# Designing a minibinder for a STAS/SEC14 domain-containing protein

The target is a STAS/SEC14 domain-containing protein from Cytophagales.

Target sequence: MPNVLAYSRVYFENASGSVAEHPEGFAVLSWHKGPRHLNDFKAVLNHLDRLLRLRNWSKLLADQQLMTPFTPEETAWVMQDWLPRAVGEGPYRYAAVILPLDVFARLASQSVLSESQKKFVAYQHCATEAEAVQWLRQLG

Starting binder sequence: SREELRRRLRELKEDMEEQRRNFQRELRRVERMAENGEADEEEVRRLMARIFFFMFFQMTYYAYKISEVEKLL

All structures and binding effects described here are predicted by computer rather than measured in a laboratory.

## Step 1: R50L

Is complex formation with the target favoured or disfavoured by R50L?

Result: Favoured, in the prediction. On binder helix 2, R50 only grazes target M79 and L83, whereas leucine settles against target L83 and V87. A nonpolar side chain probably suits this greasy patch better than a charged one. The R50L design becomes the baseline, the best so far, on which later substitutions are made and judged.

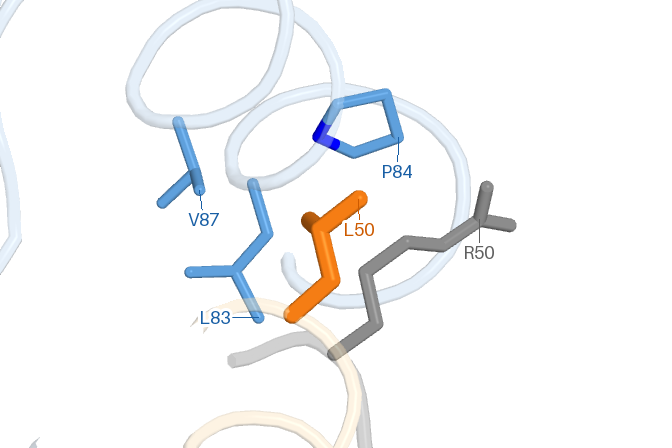
R50L beside target L83, P84 and V87, with the old side chain gray, the new one orange and target residues blue. Dashes in these pictures mark polar contacts in a single prediction; the text goes by what most predictions agree on, which may be fewer bonds.

## Step 2: R2E

What's the likely effect of R2E?

Result: Likely a large loss in binding. Neither residue at this helix 1 position keeps contact with the target. Elsewhere, binder R46 leaves target V87 and G88, and binder F53 leaves target Y94, but the contacts do not explain why. The baseline keeps R2.

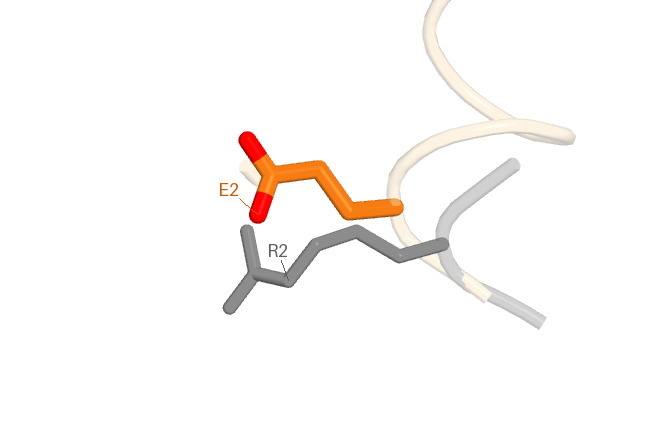
R2E, with no target residue near enough to draw.

## Step 3: Q24H

True or false: would Q24H cost the binder some of its binding?

Result: True; much of the predicted binding is lost. On helix 1, Q24 hydrogen bonds to the backbone of target V112, and with histidine the binder cannot be placed reliably. The stiffer ring may be unable to reproduce the amide's geometry. Q24 stays.

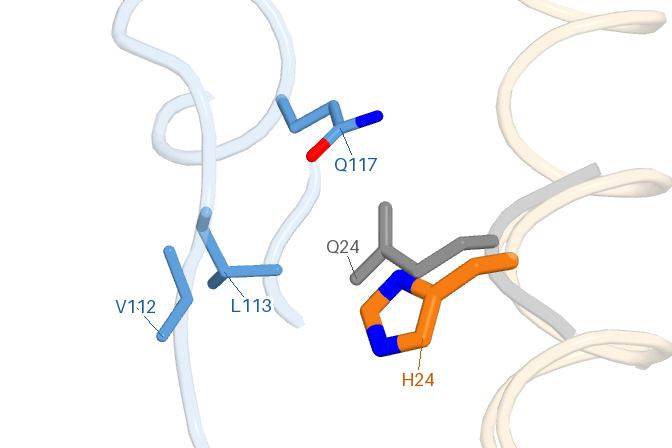
Q24H laid onto the earlier design's pose, near target V112, L113 and Q117.

## Step 4: F57E

Can you tell me whether F57E improves or worsens binding?

Result: It is predicted to worsen it. On helix 2, F57 nestles among target F70, V78 and L83. Glutamate retains only the F70 contact, and the binder shifts, probably because burying a charge in this hydrophobic site is costly. F57 stays.

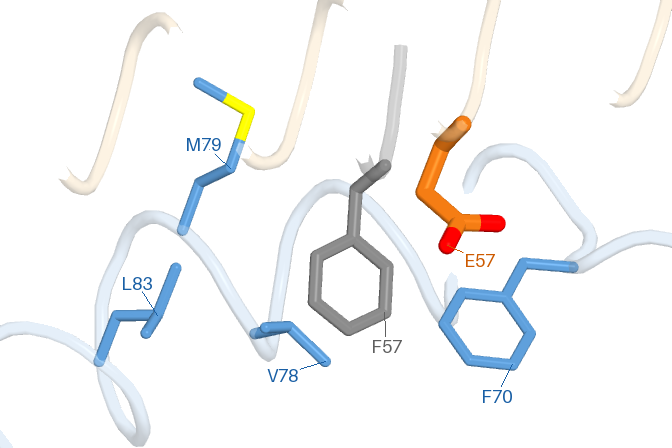
F57E among target F70, V78, M79 and L83.

## Step 5: Q58I

Does Q58I favour or disfavour complex formation?

Result: Neither; predicted formation is essentially unaffected. Both side chains rest against target M79 from helix 2, suggesting that this contact does not need the amide. The baseline keeps Q58.

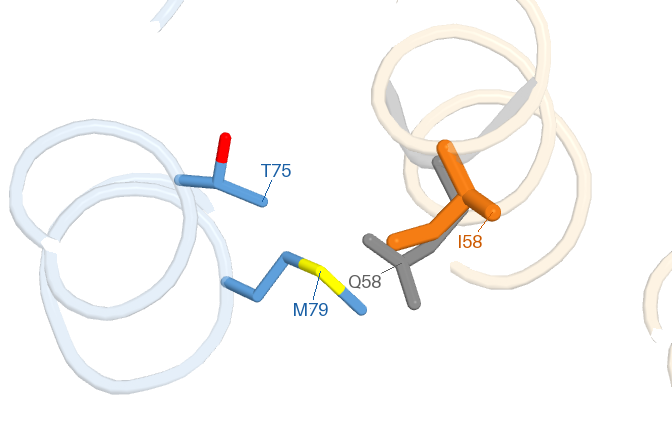
Q58I beside target T75 and M79.

## Step 6: E70A

What is E70A likely to do?

Result: Likely a large loss in binding. Near the end of helix 2, E70 forms a salt bridge with target R106. Alanine, short and uncharged, makes no lasting contact, so the missing charge pair is the probable cause. E70 stays.

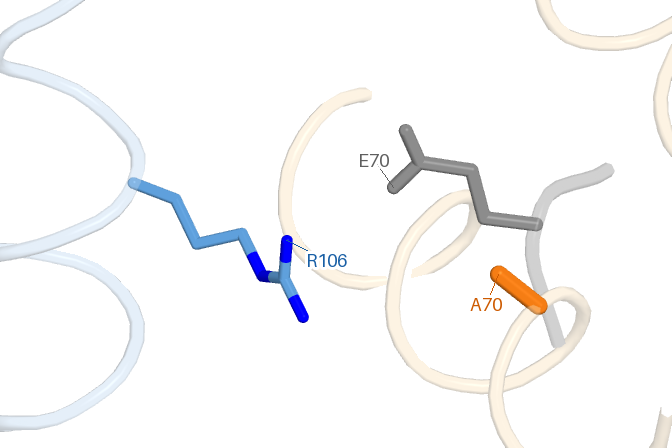
E70A near target R106.

## Step 7: R45F/M48G

Is it true or false that R45F/M48G would cost some binding?

Result: True, and the predicted loss is large. In the baseline, both helix 2 residues lie against target F120, and R45 also hydrogen bonds to the backbone of target K119. The variant has no dependable binding position. Phenylalanine cannot donate that bond, while glycine removes packing surface and can loosen a helix, so either could be responsible. Neither is kept.

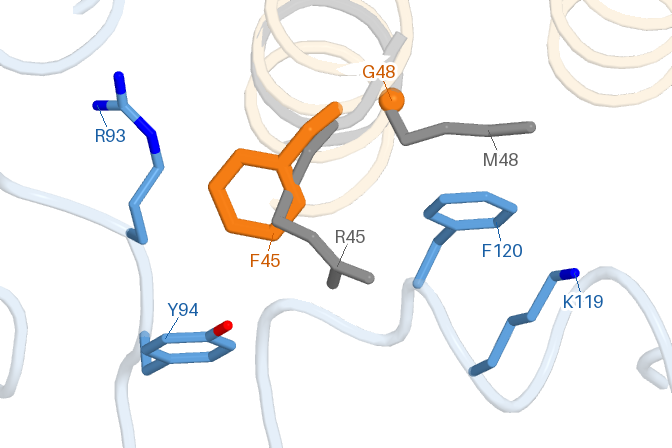
R45F/M48G laid onto the earlier design's pose, near target R93, Y94, K119 and F120.

## Step 8: E70Q

Does E70Q improve or worsen binding to the target?

Result: It greatly worsens predicted binding. The salt bridge to target R106 dwindles to a glancing contact. Glutamine is nearly the size of glutamate yet fares poorly, as alanine does, which points to negative charge as the feature that matters. E70 again stays.

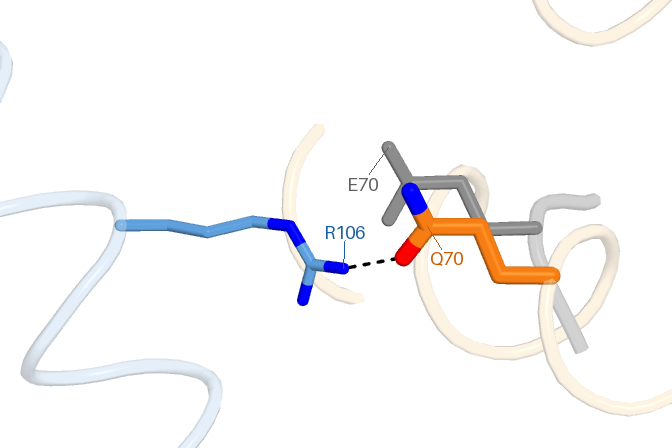
E70Q near target R106.

## Step 9: M59F

Is complex formation favoured or disfavoured by M59F?

Result: Strongly disfavoured, in the model. On helix 2, M59 merely brushes target L107, yet phenylalanine leaves the binder's placement uncertain. A rigid ring may not fit where a flexible chain does, though the contacts cannot confirm this. M59 stays.

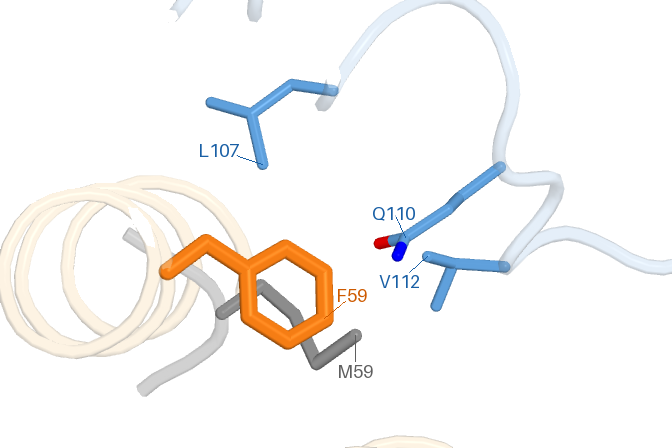
M59F near target L107, Q110 and V112.

## Step 10: L27T

What's the likely effect of L27T?

Result: Likely a loss in binding. On helix 1, L27 leans against target Q117. Threonine hydrogen bonds to it instead, and binder E31 also loses its packing there. The new bond, competing with water, may not repay the lost surface contact. L27 stays.

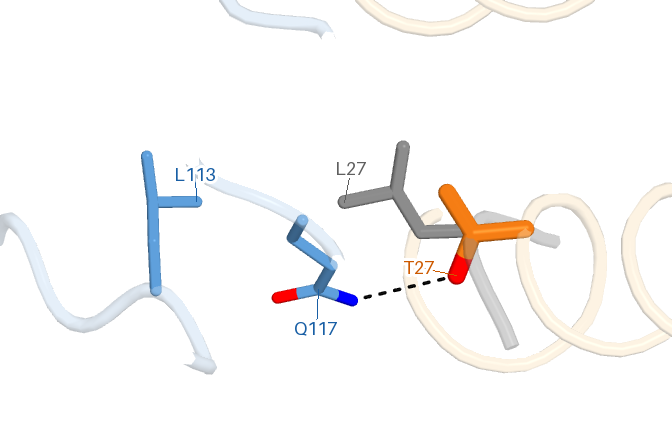
L27T beside target L113 and Q117.

## Step 11: F54M

True or false: would F54M weaken the binder's hold on the target?

Result: False; predicted binding is retained. On helix 2, F54 touches target M79 and L83, while methionine reaches only M79. The ring and its L83 contact therefore seem dispensable. With no clear gain, the baseline is unchanged.

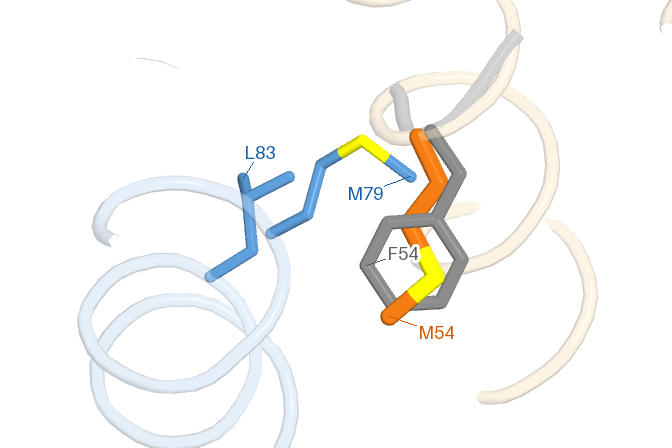
F54M beside target M79 and L83.

## Step 12: F54K

Can you tell me whether F54K improves or worsens binding?

Result: It improves predicted binding. Lysine also keeps target M79 and gives up L83, presumably touching through its hydrocarbon stem. Elsewhere, binder E41 gains a salt bridge with target K119, and binder Q24 a hydrogen bond to target S111. Since the methionine swap is neutral, the benefit may come from a charged tip that suits nearby water, or from these distant adjustments. F54K joins the baseline.

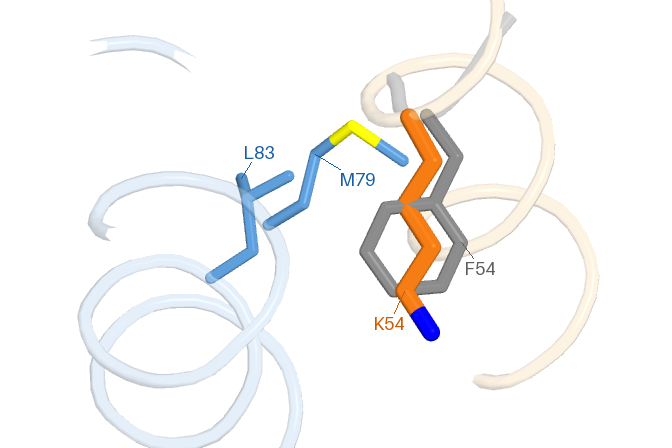
F54K beside target M79 and L83.

## Step 13: A49K/L50S

Does A49K/L50S favour or disfavour formation of the complex?

Result: It is predicted to disfavour it strongly. On helix 2, lysine makes fuller contact with target V87 and R93 than A49 does. Serine, however, loses L50's contact with target L83 and scarcely reaches V87. Lost hydrophobic packing would fit step 1, but lysine also brings positive charge near target R93, and the two effects are not separated. Neither substitution is kept.

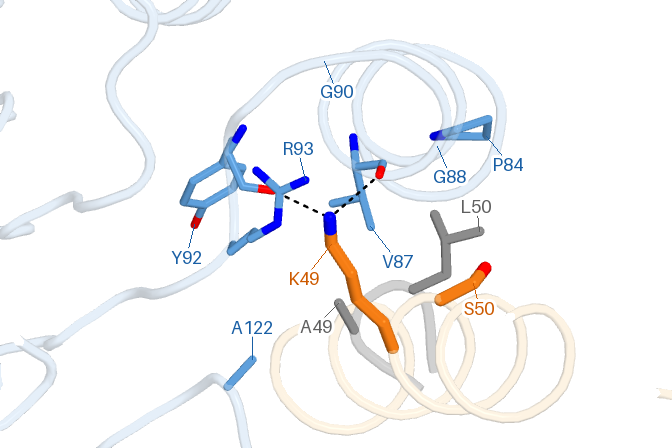
A49K/L50S near target P84, V87, G88, Y92 and R93.

## Step 14: F53M

What is F53M likely to do to binding?

Result: Likely no real change. From helix 2, F53 occupies a broad site including target L83, Y92, Y94, A95 and A122. Methionine keeps most of these contacts, losing target V87 and Y123, so a large nonpolar chain appears sufficient. The baseline keeps F53.

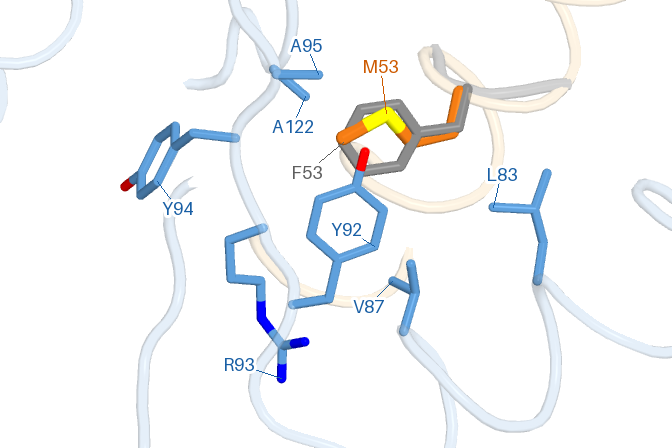
F53M among target L83, V87, Y92, R93, Y94, A95 and A122.

## Step 15: R20Q

Is it true or false that R20Q would cost the binder some binding?

Result: False; binding is expected to hold. At this helix 1 position, both residues only skim target Q110 and S111, and the charge seems to add little. R20 stays.

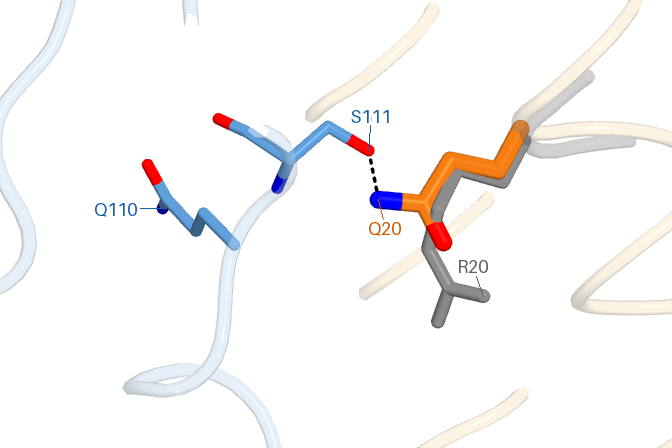
R20Q near target Q110 and S111.

## Step 16: F56R

Does F56R improve or worsen binding?

Result: It worsens computed binding. On helix 2, F56 lies against target strand residues V97, Y123 and H125. Arginine keeps Y123 and H125 and hydrogen bonds to the Y123 backbone, but loses V97. That bond may not offset the lost nonpolar packing and the cost of partly burying a charge. The baseline is unchanged.

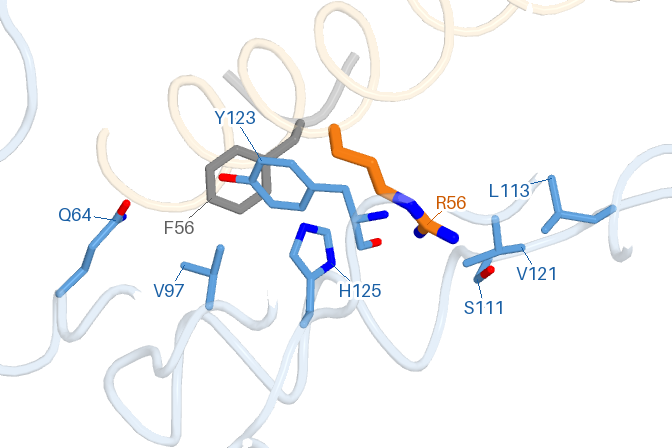
F56R near target Q64, V97, V121, Y123 and H125.

## Step 17: F56R/S67M

Is complex formation favoured or disfavoured by F56R/S67M?

Result: Favoured, in the prediction. Farther along helix 2, binder S67 hydrogen bonds to target D102; methionine trades this for packing across target D102, V103 and R106. Binder R56 now preserves F56's contacts with target V97, Y123 and H125 and adds a hydrogen bond to target Q64.

Because F56R alone does worse against the same baseline, S67M makes the difference, perhaps through its broader contact surface. S67M is not tried alone, so whether arginine helps in its company is unknown. Both enter the baseline.

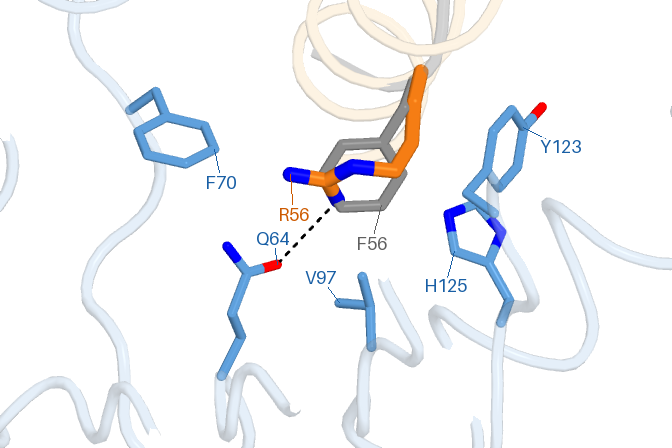
F56R near target Q64, F70, V97, Y123 and H125.

## Step 18: D40S/T60Q

What's the likely effect of D40S/T60Q?

Result: Likely a gain in binding. Binder position 40 lies in a loop and has no persistent target contact either way. On helix 2, T60 hardly reaches target L107 and H125, whereas the longer glutamine rests on L107 and hydrogen bonds to target Q64, which loses its bond to binder R56. This makes T60Q the more plausible contributor, but neither substitution is tested separately. Both are carried forward.

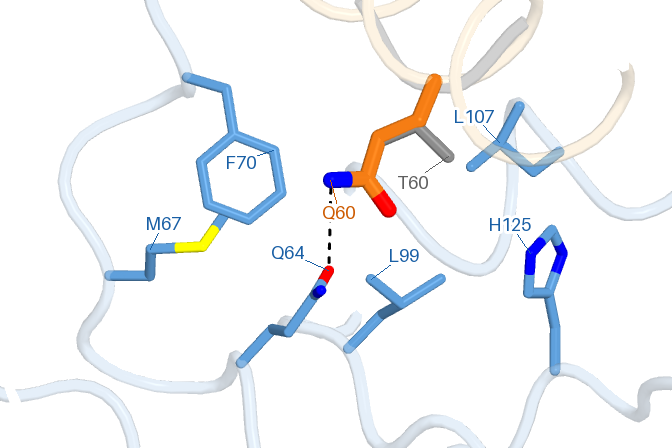
T60Q near target Q64, F70, L99, L107 and H125.

## Step 19: Y64W/M67E

True or false: would Y64W/M67E cost some binding to the target?

Result: True; predicted binding falls. On helix 2, tryptophan keeps Y64's contacts with target P69 and V103 and adds target M67 and F70. Glutamate, replacing the binder's own M67, forms a salt bridge with target R106 but loses target V103 and sits beside the negative target D102. Binder R45 also loses its hydrogen bond to target Y94. Repulsion or the larger ring could outweigh the new contacts. Neither substitution is kept.

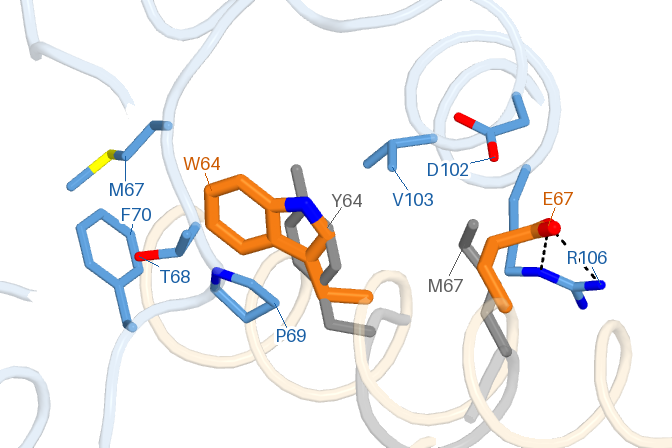
Y64W/M67E near target M67, P69, F70, D102, V103 and R106.

## Which design is best overall?

The step 18 design, carrying D40S/R50L/F54K/F56R/T60Q/S67M, is best. It is predicted to bind far better than the starting design, and its interface is modelled with confidence.

Final binder sequence: SREELRRRLRELKEDMEEQRRNFQRELRRVERMAENGEASEEEVRRLMALIFFKMRFQMQYYAYKIMEVEKLL

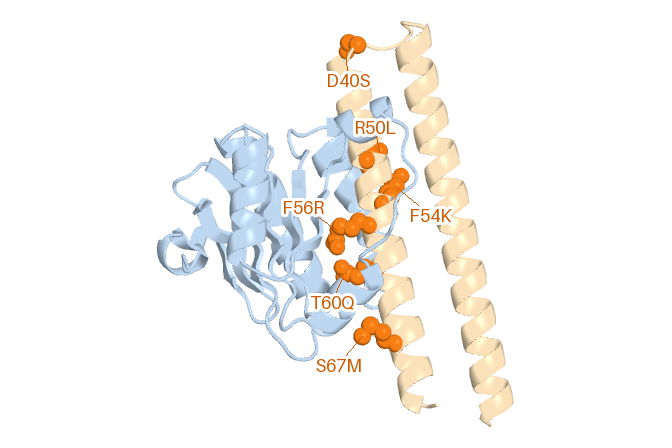
The whole final complex, with the target pale blue, the binder pale orange and side chains that differ from the start as orange spheres.

## What does this target want from a binder?

The predictions favour an interface carried mainly by helix 2, with a hydrophobic centre. That means leucine at binder position 50 against target L83 and V87, phenylalanine or methionine at 53, and phenylalanine at 57 against target F70 and V78. Binder R45, M48 and F52 gather around target F120, though their separate contributions are untested. Beside target M79 there is more freedom: binder position 54 does best with lysine, and 58 accepts glutamine or isoleucine.

Toward the helix's end, the predictions favour a negative charge at binder position 70 to pair with target R106. They also favour methionine at 67, tested alongside R56, and glutamine at 60, tested alongside S40. On helix 1, they favour keeping Q24 and L27.

The predictions argue against putting charge at binder position 57, neutralising E70, introducing the rings tried at 24 and 59, or using R56 without methionine at 67. They also disfavour R45F/M48G, A49K/L50S, Y64W/M67E and, for unclear reasons, R2E. A new hydrogen bond or salt bridge does not assure a predicted gain, particularly when it comes at the expense of nonpolar packing.